The target is a bacterial chemotaxis phosphatase CheX-like domain-containing protein, possibly a single domain of it.

Target sequence: MSQLLQNLKDVTSEIFESMLFLFIEPPQEEVGWNGTGIQSRVRVIGPQTFTVGITVPLALGCQMATNFLGSGDQELTLENVFDALKEVTNVIAGNFVNKLKTGAAYQVQIPEAQPVFLEYGSHRPIKGVMWFEVDGQLIELFIKNG

Starting binder, a 72-residue minibinder: MSLLEKYIEQYKILLRKIKNAKDKDEQKKYVRELLEVMLEAEKNLSPEERREFDKKKDEAFEELFLNSDDDF

A model of the two together, with the target as the first chain:
């Protein structure tokens, strides 16, 4: 794992623990994600422009939103889940930029969240993509150019 | 038809629409609708019903995407 990906993984783990009381673990089985989910991402503009993001299944997204907002199940809407994922991704991006320590200025853009349909096609590594488990559920953590 | 059977049927219908979507915008529309069905199932089903729903949705996915003529 590159230092860049390791830094992103470390920041994400810290944020999941401190904000959400959730723990990122290595996947126990090599399984891909199949089906519907929510992808939240944020673009970072600077000497290098890149996008960081997470993709989670709905059940985990709901858990994250509940933990983040501190509200009960009765108020949970899809928009609340999107908003929680956006904020988590924003905090990850901000802390990831701080970890770069390049002295260069980076501007974290407004996060976006969208429904996605994912099909796992291969066990081979995908550049800039990491898979993790949280509470027995598979998540995608990624960084890509542009 | 039970509430559980209703959600399973809605899931199957939307899953087929996702497979047959003509572009990304149409696909996103149906994926969002499917997420809404799954959210309502989470809210309204008992824990035992949720386990059955999860089982049936996985079976439907396998039947439609893993056993279909279409490859990715």
């Amino acid at each position: 794992m590159s230092q860049l990906l390791q830094n992103l993984k470390d920041v994400t783990s810290e944020i999941f623990e401190s904000m959400l009381f959730l723990f990122i673990e290595p996947p126990q089985e090599e399984v891909g994600w199949n089906g519907t989910g929510i992808q939240s991402r944020v673009r970072v503009i600077g000497p290098q422009t890149f996008t960081v993001g997470i993709t989670v299944p709905l059940a985990l997204g709901c858990q994250m939103a509940t933990n983040f907002l501190g509200s009960g199940d009765q108020e949970l809407t899809l928009e609340n889940v999107f908003d929680a994922l956006k904020e988590v991704t924003n905090v990850i991006a901000g802390n990831f930029v701080n970890k770069l320590k390049t002295g260069a200025a980076y501007q974290v853009q407004i996060p976006e969240a969208q429904p996605v349909f994912l099909e796992y096609g291969s066990h081979r590594p995908i550049k800039g993509v990491m898979w993790f488990e949280v509470d027995g559920q598979l998540i995608e953590l990624f960084i890509k150019n542009g | 038809m039970s509430l559980l059977e209703k959600y399973i049927e809605q899931y199957k219908i939307l899953l087929r629409k996702i497979k047959n979507a003509k572009d990304k915008d149409e696909q996103k529309k149906y994926v969002r609708e499917l997420l809404e069905v799954m959210l309502e199932a989470e809210k309204n089903l008992s824990p035992e019903e949720r386990r059955e729903f999860d089982k049936k949705k996985d079976e439907a996915f396998e039947e439609l995407f893993l056993n279909s003529d279409d490859d990715f």

The site spans target strand residues T36 to I38 and Q114 to F117, nearby loops, and target helix residues including L58, L78 and E79. The binder lays helix 2 across it, while helices 1 and 3 meet target F117. Below, residues belong to the binder unless marked as the target's. All structures and outcomes are computed, not measured.

## Candidate 1: I18V

Predicted binding is essentially unchanged with I18V. In helix 1, both isoleucine and the smaller valine rest against target F117, so the extra carbon appears dispensable. The starting design remains the running best.

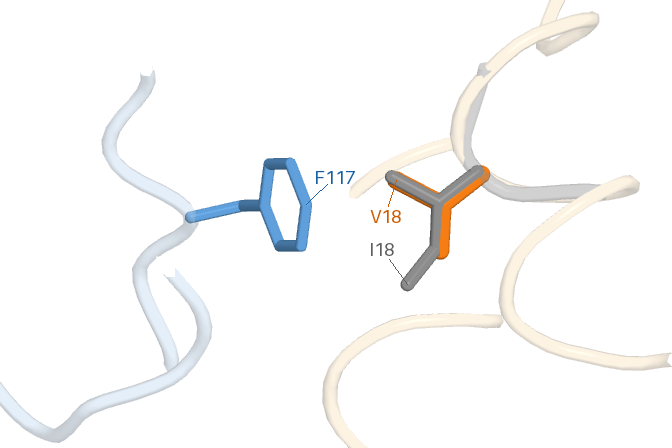
I18V beside target F117, with the old side chain gray, the new one orange and target residues blue. Throughout, dashed lines are the polar contacts of just the one model drawn; only those that persist from model to model count as bonds in the text.

## Candidate 2: V31F

The V31F variant is predicted to bind far less tightly than the running best and is dropped. V31, in helix 2, nestles against target T36, P115, V116 and F117. With phenylalanine the binder cannot be placed reliably, suggesting that the ring is too large for this space.

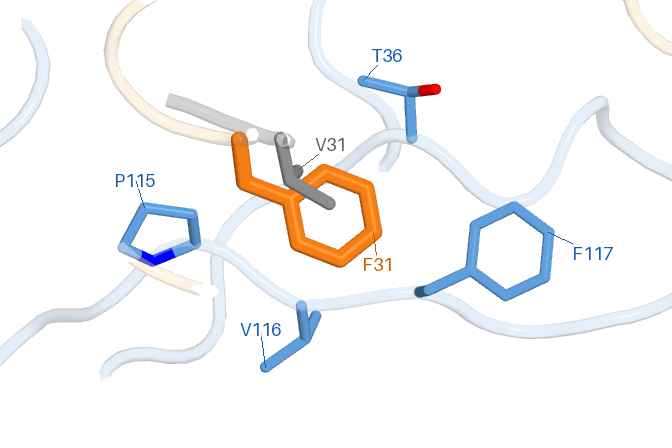
V31F with target T36, P115, V116 and F117.

## Candidate 3: F61Y

With F61Y, the modelled interaction is about as strong as before. Either ring in helix 3 lies against target N34, G35 and F117, and the hydroxyl brings no evident benefit. F61 stays.

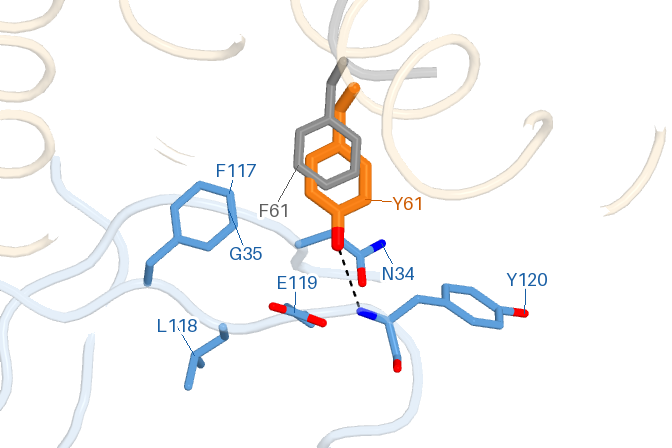
F61Y with target N34, G35 and F117 to Y120.

## Candidate 4: M38F

For M38F, the predicted change in binding is a decrease. M38, in helix 2, only grazes target T36 and L58, whereas phenylalanine settles against the latter. Q27 gains contact with target F117, but K43 loses its hydrogen bond to the backbone of target L76. The ring may shift the helix unfavorably, and it is not kept.

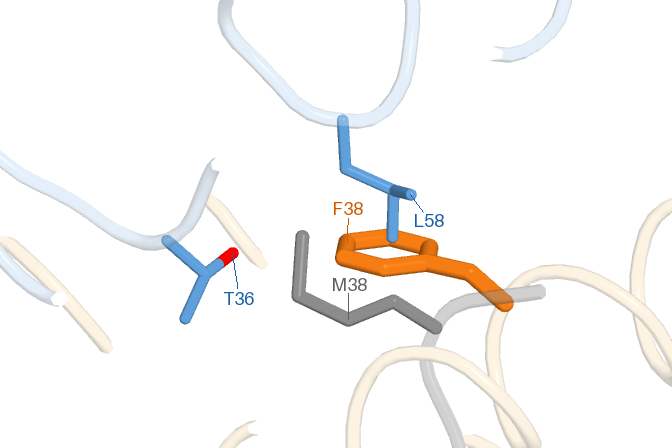
M38F with target T36 and L58.

## Candidate 5: V31T, L34D

Together, V31T and L34D are predicted to favor complex formation. Threonine, close to valine in size, still meets target T36, P115 and V116, though here it misses target F117. One turn along helix 2, aspartate keeps leucine's contact with target T36 and adds a hydrogen bond to it. L35 also gains target I38 and F82, and M38 gains target T36.

A polar partner plausibly suits that target threonine, but neither replacement is tested alone. Both enter the running best.

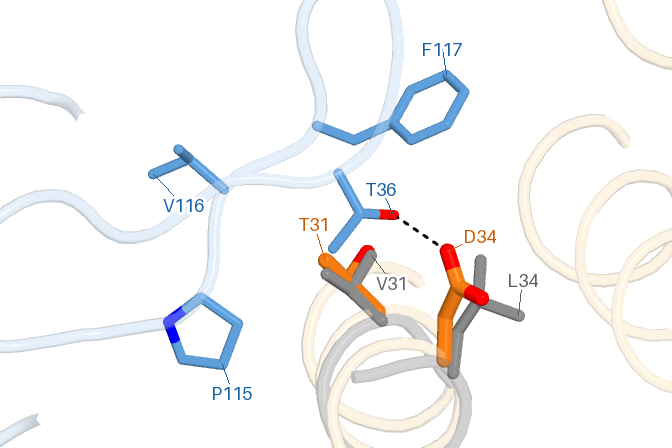
V31T and L34D with target T36 and P115 to F117.

## Candidate 6: Q27K, D34G, L66I

Computed affinity increases with Q27K, D34G and L66I. Where Q27 in helix 2 only brushes target F117, lysine lies against the ring and forms a salt bridge with target E119. In helix 3, I66 reaches target Y120, where leucine has no steady partner. G34 gives up aspartate's contacts, but Y11 in helix 1 now hydrogen-bonds to target T36, perhaps using the vacated room.

The credit cannot be divided, and all three replacements carry forward.

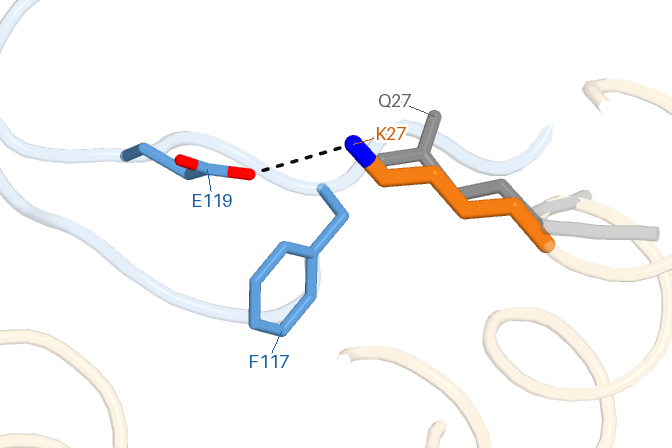
Q27K with target F117 and E119.

## Candidate 7: L15Q, F61V

Predicted binding is severely impaired by L15Q with F61V. In the running best, L15 in helix 1 and F61 both touch target F117, and F61 also covers target N34, G35 and Y120. The variant has no dependable docked arrangement. Making one side chain polar and shrinking the other probably strips hydrophobic cover from target F117. Neither is kept.

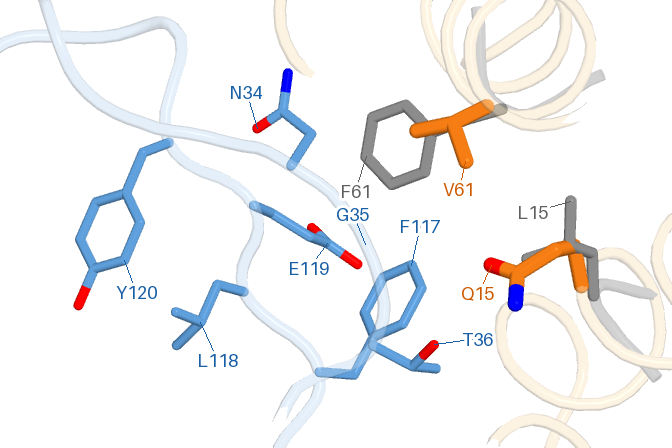
L15Q and F61V with target N34 to T36 and F117 to Y120.

## Candidate 8: M38E

The M38E variant is predicted to bind far more tightly than the running best, and replaces it. Glutamate retains the contact methionine now makes with target L58 and adds a hydrogen bond to target T36, while K43 gains packing against target L76. Glutamate seems to suit this mixed surface, with a carbon stem for the leucine and an acceptor for the threonine. The phenylalanine tried earlier offers only packing.

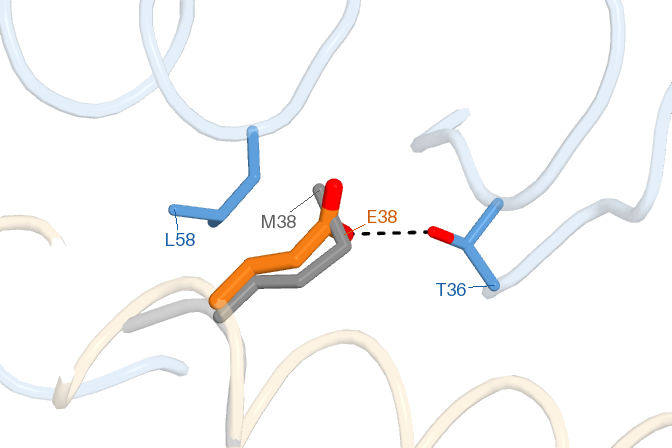
M38E with target T36 and L58.

## Candidate 9: R32Y, N44H, R51A

With R32Y, N44H and R51A, predicted binding strength is roughly preserved. In helix 2, tyrosine keeps arginine's contacts with target L78 and P115, trading the salt bridge to target E79 for packing against target F82. These may offset each other. Positions 44 and 51 have no lasting target contact before or after. The running best stands.

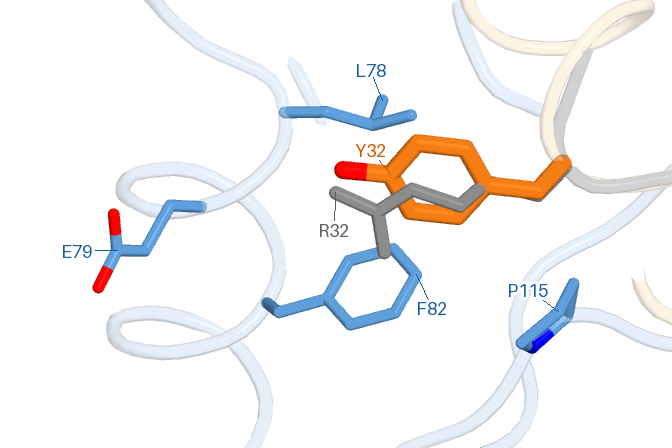
R32Y with target L78, E79, F82 and P115.

## Candidate 10: L35M, L39E, F61V

For L35M, L39E and F61V, the computed change in binding is a large decrease. In helix 2, L35 sits among target T36 to I38, L58, L78 and P115, and L39 covers target L76 to L78. No reliable complex emerges to show the new contacts. Charge beside target L78, loss of the F61 ring and a more flexible residue 35 could each contribute. All are dropped.

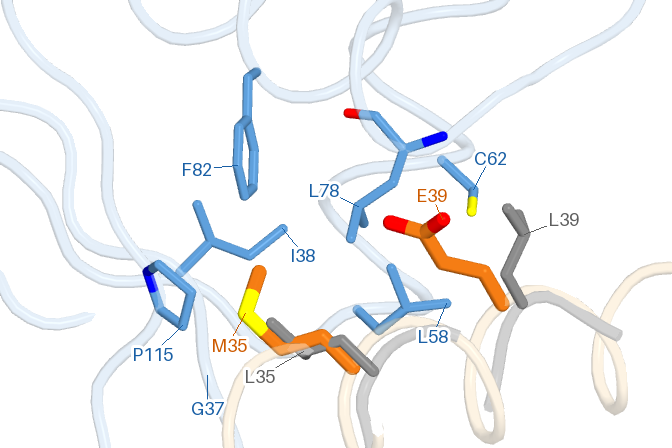
L35M and L39E, laid onto the earlier design's pose, with target I38, L58, L78 and P115.

## Candidate 11: K28M, R32K

K28M with R32K is expected to leave complex formation largely unaffected. M28 loses lysine's hydrogen bond to target Q114, and K32 loses arginine's salt bridge to target E79. Both still touch target P115, and K32 retains target L78, suggesting that these polar links from helix 2 matter little. Neither replacement is adopted.

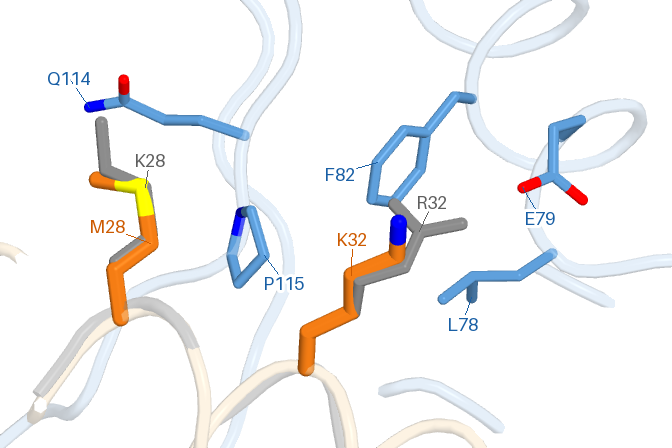
K28M and R32K with target L78, E79, Q114 and P115.

## Candidate 12: K27E, F61Y

Predicted affinity is about maintained with K27E and F61Y. E27 still leans on target F117, but the charge reversal removes the salt bridge to target E119. Y61 loses target G35 and gains a hydrogen bond to target E119, possibly compensating. The running best is unchanged.

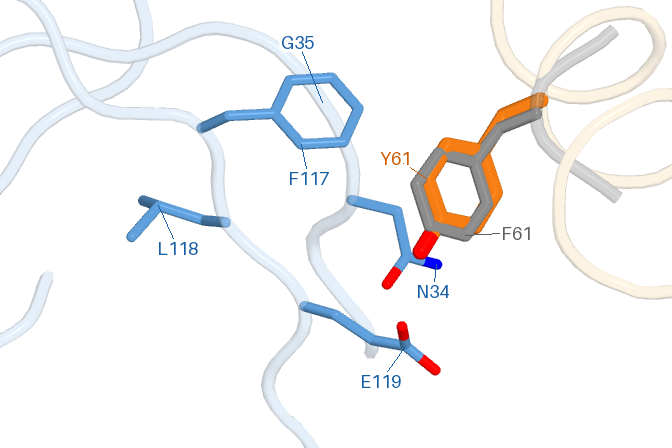
F61Y with target N34, G35 and F117 to E119.

## Candidate 13: Y11F, E38Y, F61L

Modelled binding is greatly impaired by Y11F, E38Y and F61L. Without its hydroxyl, residue 11 loses its hydrogen bonds to the side chain and backbone of target T36. Y38 touches target L58, A59 and C62 but also gives up a bond to target T36. L61 keeps target G35 and F117 while losing target N34 and E119. The lost hydrogen bonds are a plausible cause, though not isolated. Nothing carries forward.

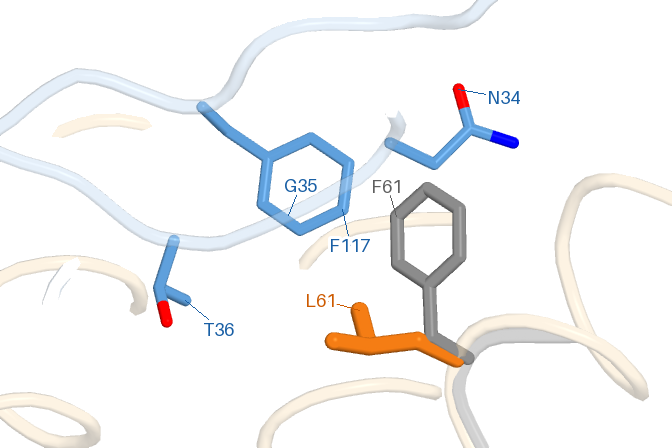
F61L, with the old binder laid onto the new pose, beside target N34 to T36 and F117.

## Candidate 14: L35H, E36K, E38N

The variant with L35H, E36K and E38N is predicted to bind far less tightly and is discarded. Its placement is uncertain, so only the old contacts offer clues. Histidine brings polarity into the largely hydrophobic seat of L35, lysine reverses a charge beside target L78, and asparagine may be too short to reproduce glutamate's bond to target T36.

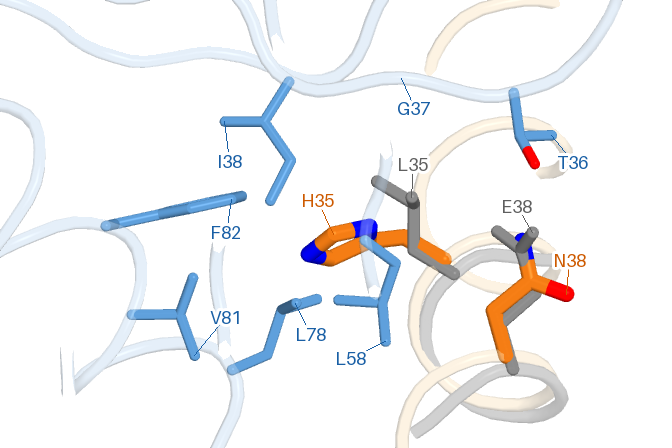
L35H and E38N, laid onto the earlier design's pose, with target T36, I38, L58 and L78.

## Candidate 15: L15V, K28L, L35M

With L15V, K28L and L35M, the modelled interaction is much weaker. The shorter V15 scarcely reaches target F117, L28 cannot hydrogen-bond to target Q114, and Y11 lets go of target T36. M35 keeps all of leucine's partners. Since candidate 11 tolerates losing the bond to target Q114, the other losses look more suspect. The running best stays.

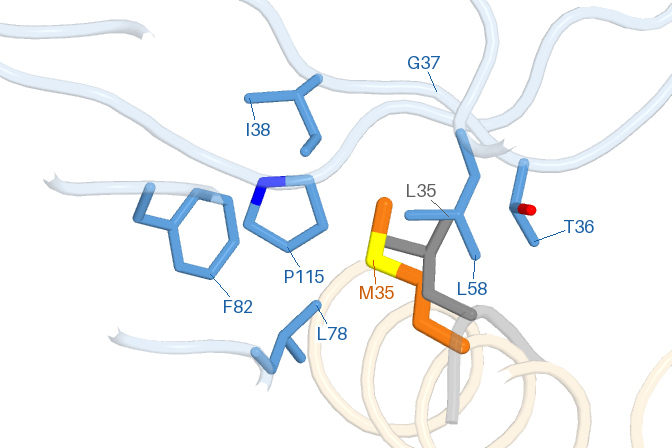
L35M with target T36 to I38, L58, L78, F82 and P115.

## Candidate 16: L35M, F61N

For L35M with F61N, the prediction is a decrease in binding. Methionine again preserves leucine's contacts. N61 hydrogen-bonds to the backbone of target N34 but leaves target G35, F117 and E119, probably a poor exchange for an aromatic ring. Y11 again loses target T36, so L35M may share the blame. Both are set aside.

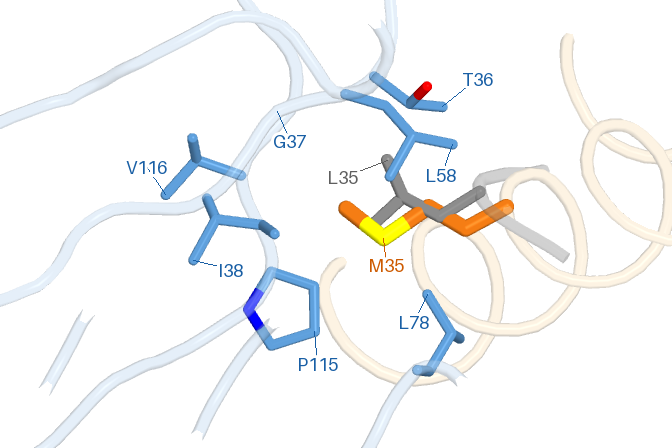
L35M with target T36 to I38, L58, L78, P115 and V116.

## Candidate 17: L15D

L15D is predicted to strongly disfavor complex formation. Unlike leucine, aspartate hardly touches target F117, and F61 also loses target G35, F117 and E119. New contact between K19 and target F117 does not make up for this. A short, charged side chain apparently disrupts the hydrophobic cluster, and L15 is retained.

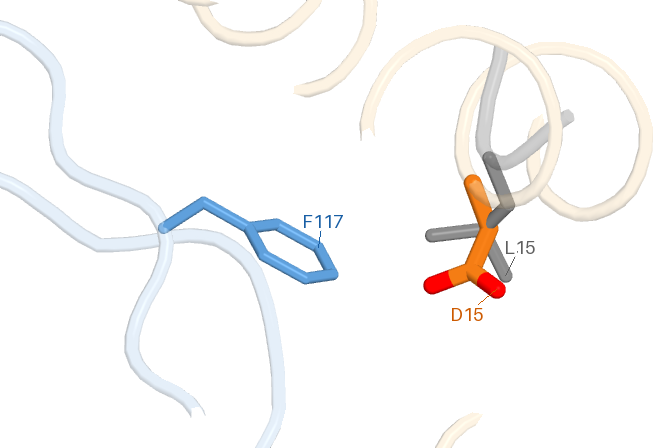
L15D beside target F117.

## Candidate 18: R32Y, E63R

Computed affinity holds about level with R32Y and E63R. Tyrosine again exchanges the salt bridge to target E79 for contact with target F82, seemingly an even trade. Residue 63 in helix 3 has no steady target partner in either form. Neither replacement is kept.

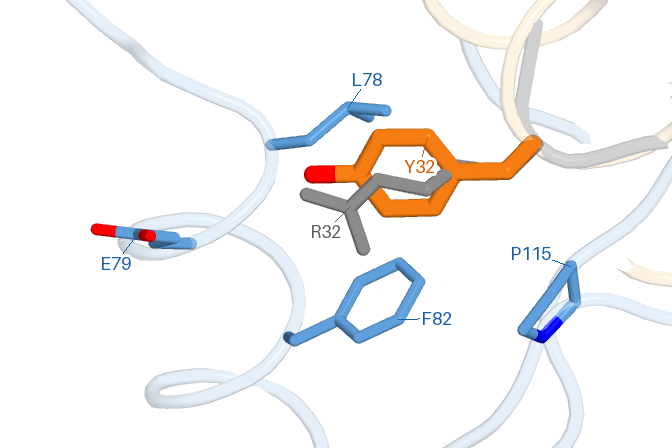
R32Y with target L78, E79, F82 and P115.

## The resulting design

Candidate 8 is the overall best, with a confidently modelled interface and far better predicted binding than the start. It carries Q27K, V31T, L34G, M38E and L66I.

Final sequence: MSLLEKYIEQYKILLRKIKNAKDKDEKKKYTREGLEVELEAEKNLSPEERREFDKKKDEAFEELFINSDDDF

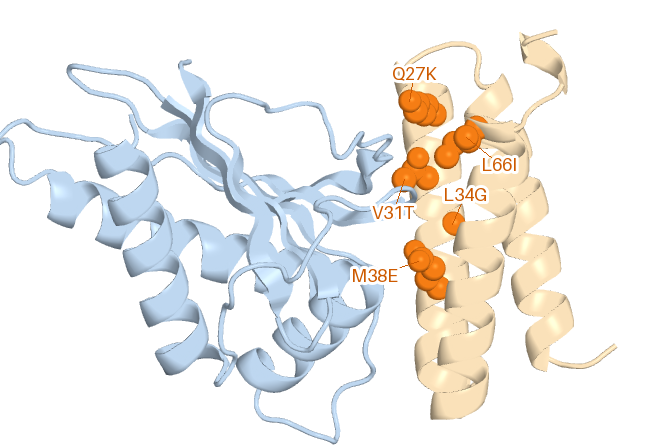
The whole final complex, with the target pale blue, the binder pale orange and side chains that differ from the start as orange spheres.

The predictions favor hydrophobic cover for target F117, with leucine at binder position 15 and phenylalanine or tyrosine at 61. They also favor hydrogen-bond partners for target T36: glutamate at 38 is the clearest single gain, and tyrosine at 11 has support from combined replacements. Along helix 2, they favor a small residue at 31 and leucines at 35 and 39, although those leucines are never replaced alone. Positions 18, 28 and 32 tolerate some variation.

The changes to avoid, by these predictions, are bulk at 31, aromatic rings at 38, short or polar residues at 15, loss of the ring at 61, and probably polarity at 35 or 39.